Target, the bacterial hydrogenase maturation factor HypA: MHEYSLMEDVVGAILDSLKREGVTQQGAVKEVKLKVGALDIHSSESFAQAFTSLTQGTLLEGARLDLEIVPARITCAKCGYSGDIGVGEADGHQAEPVVECPQCGEPCVVTGGRGIHPIDIIIED

Starting binder, a nanobody (VHH): QVQLVESGGGLVQAEGSLRLSCLVSGDIASEYTAGWYRQAPGKQREFVARISPEIILIYADSVRGRFTISKDNSKKTLYLQMGSLQPEDTAVYYCRLGNNDVYWGQGTQVTVSS

Backbone model:
Amino acid sequence: MHEYSLMEDVVGAILDSLKREGVTQQGAVKEVKLKVGALDIHSSESFAQAFTSLTQGTLLEGARLDLEIVPARITCAKCGYSGDIGVGEADGHQAEPVVECPQCGEPCVVTGGRGIHPIDIIIED
Amino acid sequence: QVQLVESGGGLVQAEGSLRLSCLVSGDIASEYTAGWYRQAPGKQREFVARISPEIILIYADSVRGRFTISKDNSKKTLYLQMGSLQPEDTAVYYCRLGNNDVYWGQGTQVTVSS
């Protein structure tokens, strides 16, 4: 599962950072805030479920996941349409995905909507 | 040798904003742990925010949503953007670098008036 493998990398990075910082108390992490590109996942629900599954038994168990999707965009050169492209609306496996303009049908290159932005961790005072 | 110099403190009204800077000089290779602590009069120094690695940002719950830590490696500068400031944020703010070998700045005073 693509979302599961991506979340494995994210959870691993967080746990490594917590260990490096000396955070060892179970329950110390209250919230994890993620911003993920719409082209990097196929289902936000599956991505969130992977977080729950992969964090069981770790310092992250029980932490709230605050997931924000960063949309991709198109701008149609023919008719001037401009809009967001959400999760599952373009083939993120392609480097330069193309979708048809919803207004006129002209092929448009999808831009943005990729990457994991900096991850915010909220810990108990 | 490593030296840390904070700046950007001052007096600000409640709900105001400040940006603190911490200039890192000297040679401290491979250290990605950098952070901010604060100490109010009569209290122990407390954790505010830490960045380690650059994409993992760790915050105390008391500053969540109000403060943002960042750094610019090309300028060797650590930042703390502070918004929605309240009188209880009044403290001397210290930048900190390192995990095992720890370096501290001299601190910069932040005073939030009601």

The site has two main parts: a target strand from Ile119 to Ile123, and a helix carrying Ile14, Ser17, Arg20 and Glu21. The binder's CDR2 pairs with the strand through backbone hydrogen bonds, while its Thr33 and Arg50 meet Glu21 on the helix. Numbering is sequential along each chain and follows no antibody scheme. All structures and binding effects here are computed, not measured.

The first variant changes binder Leu57 to Ile, in CDR2. The leucine lies against target Pro118 and Asp120, and its backbone bonds to Ile119 and Ile121. In predicted binding, the variant matches the working design, so it is not kept. Isoleucine retains the backbone bonds but loses both side-chain contacts, which suggests those contacts contribute little here.

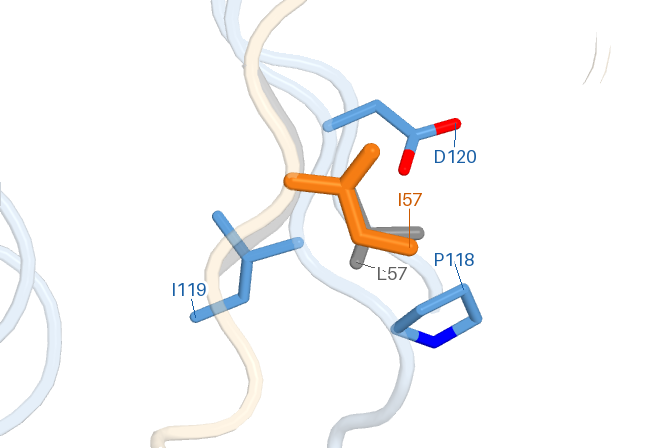
Binder Leu57 to Ile, with the old side chain gray, the new one orange, and target Pro118, Ile119 and Asp120 blue. Throughout, dashed lines are the polar contacts of just the one model drawn; only those that persist from model to model count as bonds in the text.

Two CDR2 mutations come together, Ser52 to Gln and Tyr59 to Arg. Ser52 grazes target Ser17 and Glu21; Tyr59 rests on Asp120 and Ile122 and pairs with the backbone of Ile121 and Ile123. Of the two designs, the better predicted binder is the working design, by far. The variant cannot be placed reliably on the target, so no contacts explain the loss, and neither mutation can be singled out.

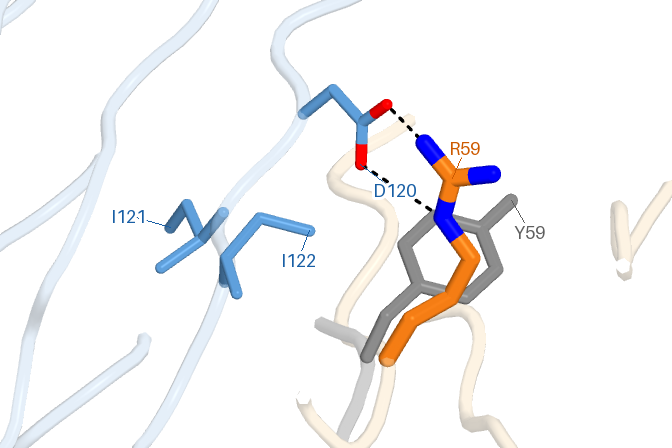
Binder Tyr59 to Arg, with target Asp120, Ile121 and Ile122.

Binder Tyr59 to Ile replaces only the ring lying over target Asp120 and Ile122. Predicted affinity falls steeply. Isoleucine touches the same residues and keeps the backbone bonds, though binder Leu57 loses target Pro118. The contacts hardly explain so large a drop; a flat ring may cover the strand better than a short, branched chain.

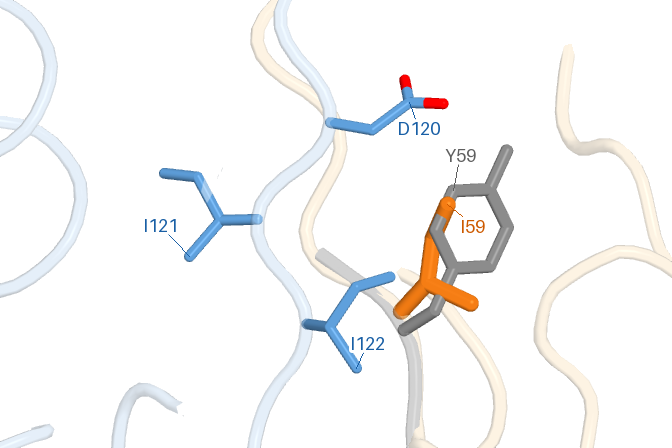
Binder Tyr59 to Ile, with target Asp120, Ile121 and Ile122.

In CDR2, Ile56 to Leu is paired with Leu57 to Thr. Ile56 sits between helix and strand, against target Ile14, Ser17 and Ile119, while Leu57 touches Pro118 and Asp120. The pair greatly weakens modelled affinity. Leu56 trades target Ile119 for Ile121, and Thr57 exchanges its packing for hydrogen bonds to Asp120 and the Ile119 backbone. The polar bonds apparently fail to make up for altered nonpolar packing, though either mutation could be responsible.

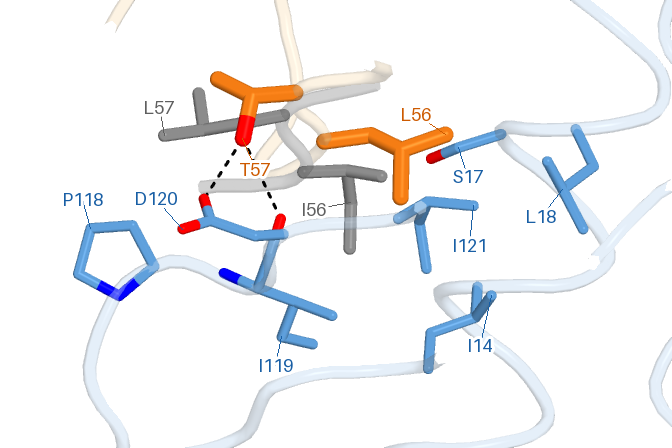
Binder Ile56 to Leu and Leu57 to Thr, with target Ile14, Ser17 and Pro118 through Ile121.

Thr33 to Asp, in CDR1, replaces a residue that touches and hydrogen-bonds to target Glu21. This variant is predicted to outperform the working design and takes its place. Asp33 forms a salt bridge with target Arg20. Binder Tyr37 now hydrogen-bonds to target Glu21, binder Phe47 leans on that glutamate, and binder Arg50 bonds to the target Ser17 backbone. The likely gain is a charge partner for Arg20, along with closer framework contact with the helix.

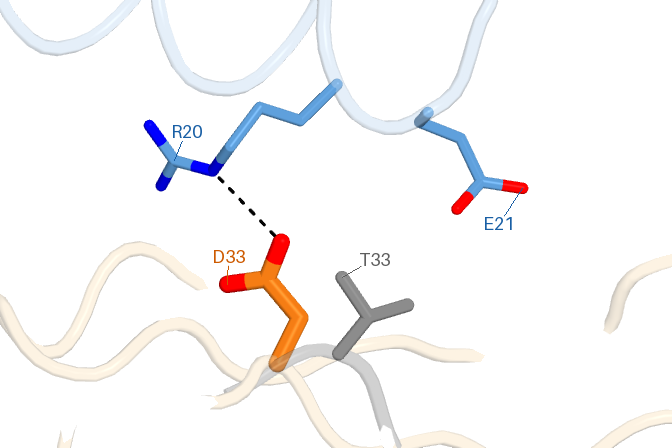
Binder Thr33 to Asp, with target Arg20 and Glu21.

With Asp33 in place, Ile56 to Met is combined with Asn99 to Lys, in CDR3. Ile56 now contacts target Ala13, Ile14, Ser17, Ile119 and Ile121, whereas Asn99 only brushes Arg20. The working design is the better predicted binder of the two. Met56 loses Ser17 and Ile121, and Lys99 meets target Arg20 as binder Arg50 stops packing there. A looser fit at 56 or added positive charge beside Arg20 could each account for this.

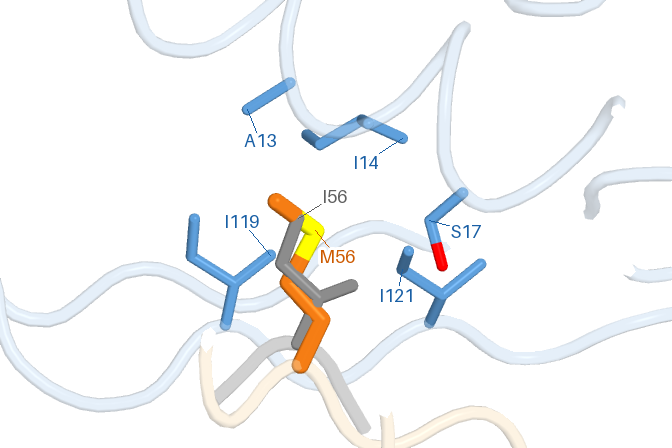
Binder Ile56 to Met, with target Ala13, Ile14, Ser17, Ile119 and Ile121.

The next variant carries Glu54 to Asp and Ile58 to Leu, both in CDR2. Glu54 makes a salt bridge to target Arg20 and a backbone hydrogen bond to His117; Ile58 touches Ser17, Ile121 and Ile123. Computed affinity stays level, and neither is kept. The shorter Asp54 scarcely reaches Arg20, and Leu58 settles against Glu21 and Ile121. The salt bridge from 54 seems dispensable, unless the change at 58 offsets its loss.

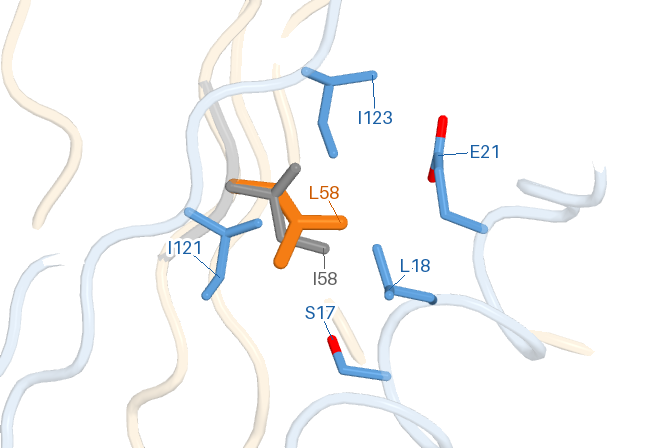
Binder Ile58 to Leu, with target Ser17, Leu18, Glu21, Ile121 and Ile123.

Binder Tyr59 to Asn puts a small amide where the ring lies on target Ile122. The mutation sharply weakens predicted affinity. Asn59 keeps the backbone pairing and adds a hydrogen bond to target Asp120, but no longer covers Ile122, and binder Ile56 loses target Ile14. A polar bond appears to be a poor substitute for the ring's surface.

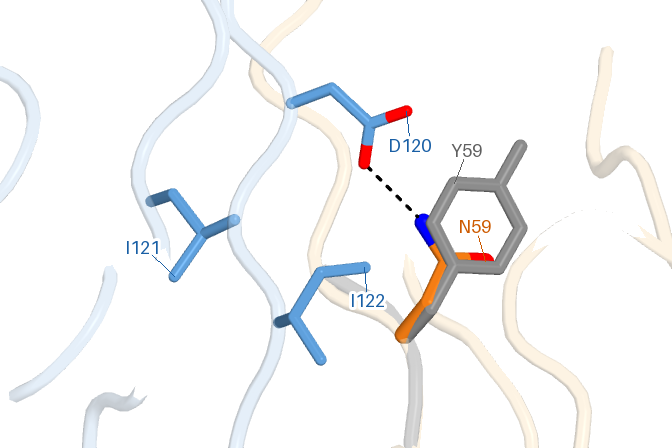
Binder Tyr59 to Asn, with target Asp120, Ile121 and Ile122.

Binder Asp33 to Glu lengthens the acid that rests against target Arg20 and pairs with its charge. The variant's predicted standing is about that of the working design, so Asp33 stays. Glu33 keeps the salt bridge without the packing, suggesting that charge matters more than length.

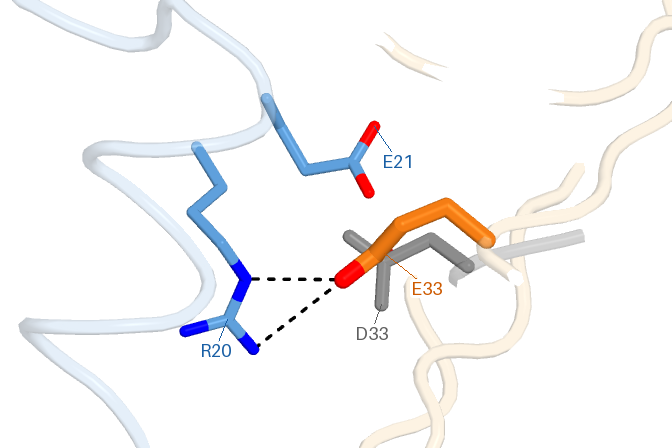
Binder Asp33 to Glu, with target Arg20 and Glu21.

Binder Tyr59 to Phe removes the hydroxyl from the ring over target Ile122. Neither design is clearly the better predicted binder, and tyrosine remains. Phe59 preserves both the packing and the backbone bonds. Set beside the Ile and Asn variants, this points to the aromatic ring as the useful feature.

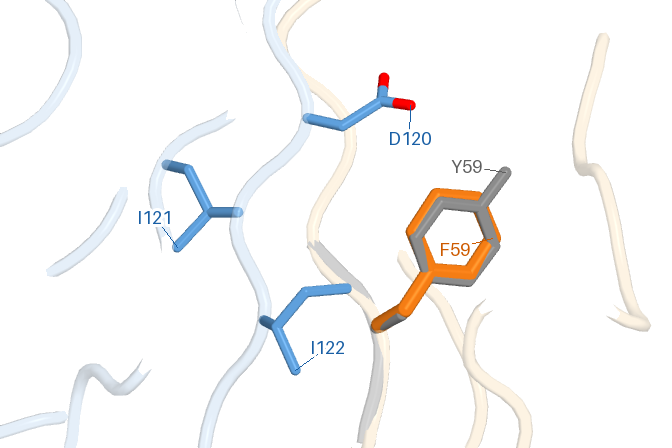
Binder Tyr59 to Phe, with target Asp120, Ile121 and Ile122.

Binder Glu31 to Lys reverses a CDR1 charge that has no lasting contact with the target. Expected affinity stays level, and the mutation is set aside. Lysine finds no steady partner either, so the position is probably too far from the interface to matter.

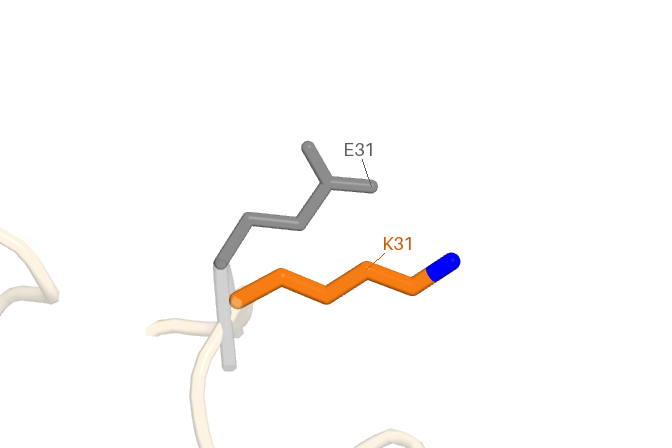
Binder Glu31 to Lys, with no target residue near enough to draw.

Arg50 to Glu and Ile55 to Ala both alter CDR2. Arg50 forms a salt bridge with target Glu21, bonds to the Ser17 backbone and lies against the like-charged Arg20; Ile55 touches Pro118 and pairs with the Ile119 backbone. The pair leaves predicted affinity about as it is and is not adopted. Glu50 now sits against the like-charged Glu21, and Ala55 keeps only the backbone bond. The contacts do not explain this tolerance, though relief of repulsion from Arg20 may help.

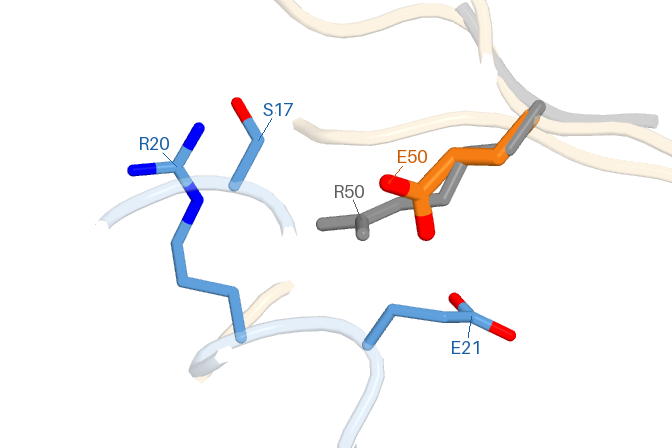
Binder Arg50 to Glu, with target Ser17, Arg20 and Glu21.

Binder Asp33 to Leu swaps the acid paired with target Arg20 for a nonpolar side chain of similar shape. It is predicted to underperform the working design. Leu33 still touches Arg20 but cannot form the salt bridge, and binder Arg50 loses its contacts with target Ser17 and Arg20. Shape without charge seems insufficient.

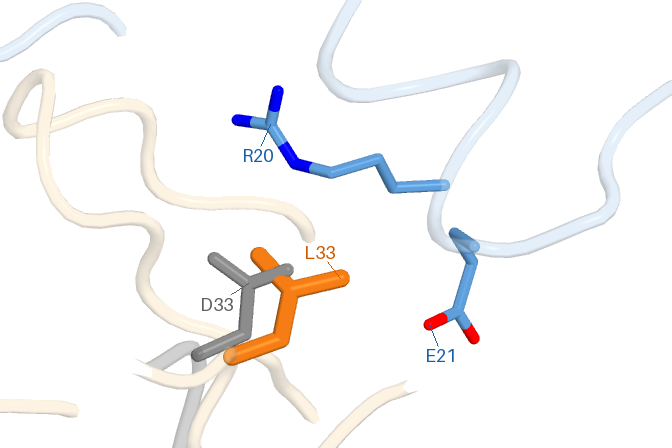
Binder Asp33 to Leu, with target Arg20 and Glu21.

Ser52 to Arg enlarges a CDR2 residue that only skims target Ser17 and Arg20. Of the two, the working design is the better modelled binder by a wide margin. Arg52 hydrogen-bonds to Ser17 but brings its positive charge against Arg20, while binder Tyr37 and Arg50 lose hydrogen bonds to the helix. Crowding and repulsion probably outweigh the added contact.

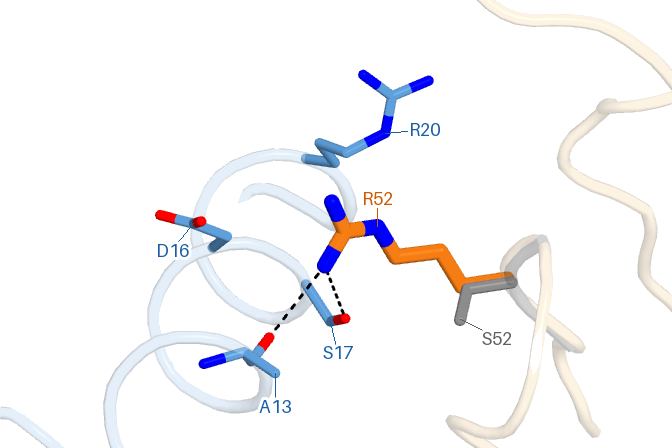
Binder Ser52 to Arg, with target Ala13, Asp16, Ser17 and Arg20.

Binder Ile55 to Leu comes with Leu57 to Ile. Both old residues pair with the target strand and touch Pro118, and Leu57 also reaches Asp120. Predicted affinity rises, and both mutations enter the working design. Leu55 contacts target His117 as well as Pro118, Ile57 keeps Pro118 but gives up Asp120, and the backbone bonds hold. Since Leu57 to Ile alone is neutral in the starting design, the reach to His117 is a plausible cause, though the two may act together.

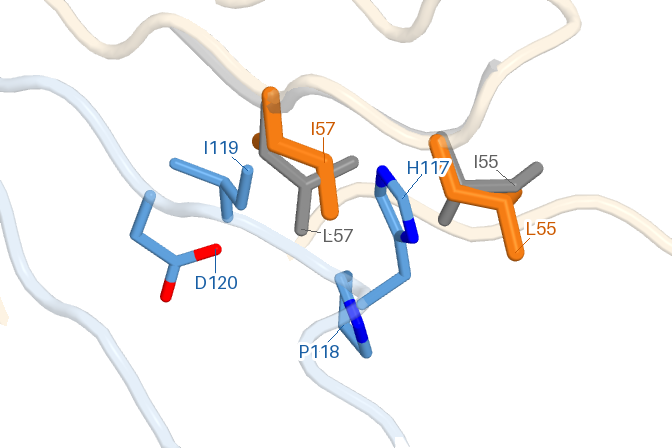
Binder Ile55 to Leu and Leu57 to Ile, with target His117 through Asp120.

From this new base, binder Leu55 to Lys is joined by Ile58 to Val. Leu55 covers target His117 and Pro118, and Ile58 nestles among Leu18, Ile121 and Ile123. Together the mutations weaken computed affinity. Lys55 retains only its backbone bond, and the shorter Val58 misses Leu18. Reduced nonpolar contact is a likely cause, but it cannot be assigned to one position.

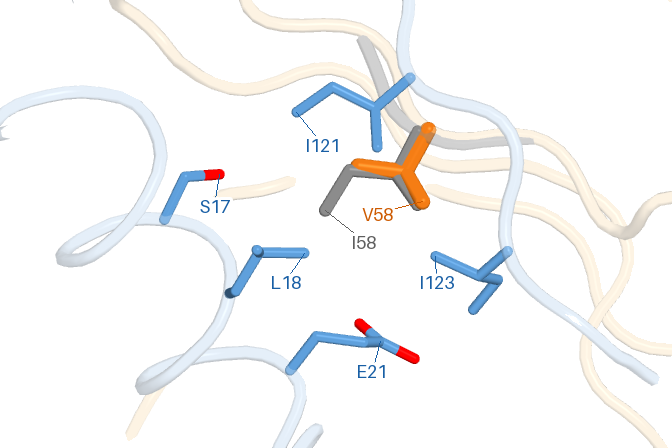
Binder Ile58 to Val, with target Leu18, Ile121 and Ile123.

Binder Asp33 to Phe exchanges the salt bridge to target Arg20 for an aromatic ring. In predicted binding, it stands far below the working design. Phe33 presses on Arg20 and Glu21, while binder Arg50 stops packing against Arg20 and binder Leu55 loses target Pro118. A bulky, uncharged ring probably suits this charged patch poorly and disturbs the fit elsewhere.

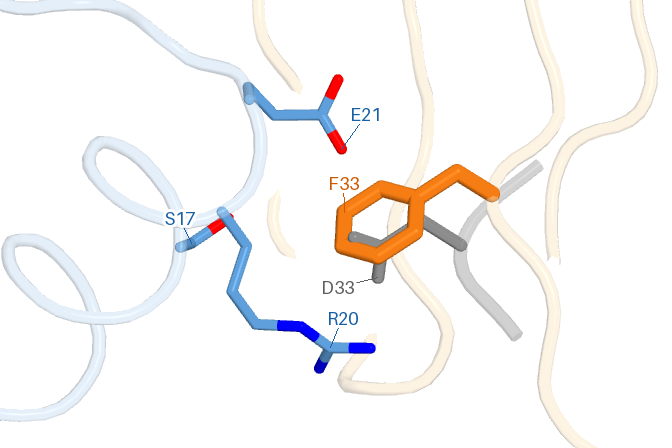
Binder Asp33 to Phe, with target Ser17, Arg20 and Glu21.

Binder Asp33 to Ser offers a small hydroxyl in place of the acid facing target Arg20. The better predicted binder of the two is the working design. Ser33 hydrogen-bonds to target Glu21, as the starting threonine does, and binder Leu55 loses both target Pro118 and its backbone bond to Ile119. Polarity alone does not appear to replace the negative charge.

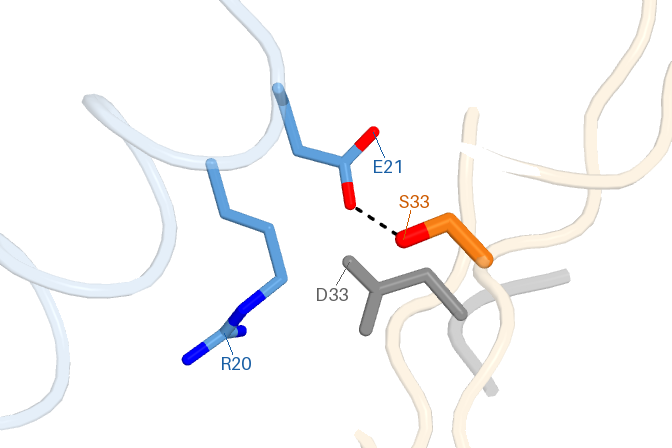
Binder Asp33 to Ser, with target Arg20 and Glu21.

The best design overall carries Thr33 to Asp, Ile55 to Leu and Leu57 to Ile. It is predicted to bind far better than the starting nanobody, and its interface is modelled with confidence.

Final sequence: QVQLVESGGGLVQAEGSLRLSCLVSGDIASEYDAGWYRQAPGKQREFVARISPELIIIYADSVRGRFTISKDNSKKTLYLQMGSLQPEDTAVYYCRLGNNDVYWGQGTQVTVSS

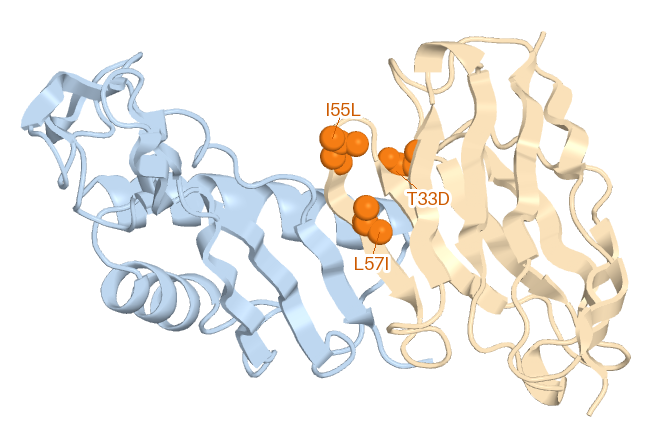
The whole final complex, with the target pale blue, the binder pale orange and the side chains that differ from the start as orange spheres.

Against HypA, the predictions favor a binder whose residues 55 to 61 pair backbone to backbone with the target strand. Along that stretch they favor an aromatic ring at 59, Tyr or Phe, over target Ile122, and Leu55 with Ile57 around target His117 and Pro118. Branched nonpolar side chains at 56 and 58 fill the space between strand and helix, although neither position is varied alone. Binder Asp61, Ser62 and Arg64 meet target Lys30, Asp125 and Glu31 respectively, and remain untested.

At the helix, the predictions favor an acid at binder position 33, Asp or Glu, to pair with target Arg20, and retaining the small serine at 52. They disfavor a neutral residue at 33, especially a bulky ring, a large positive side chain at 52, and loss of the ring at 59, even in exchange for a new hydrogen bond.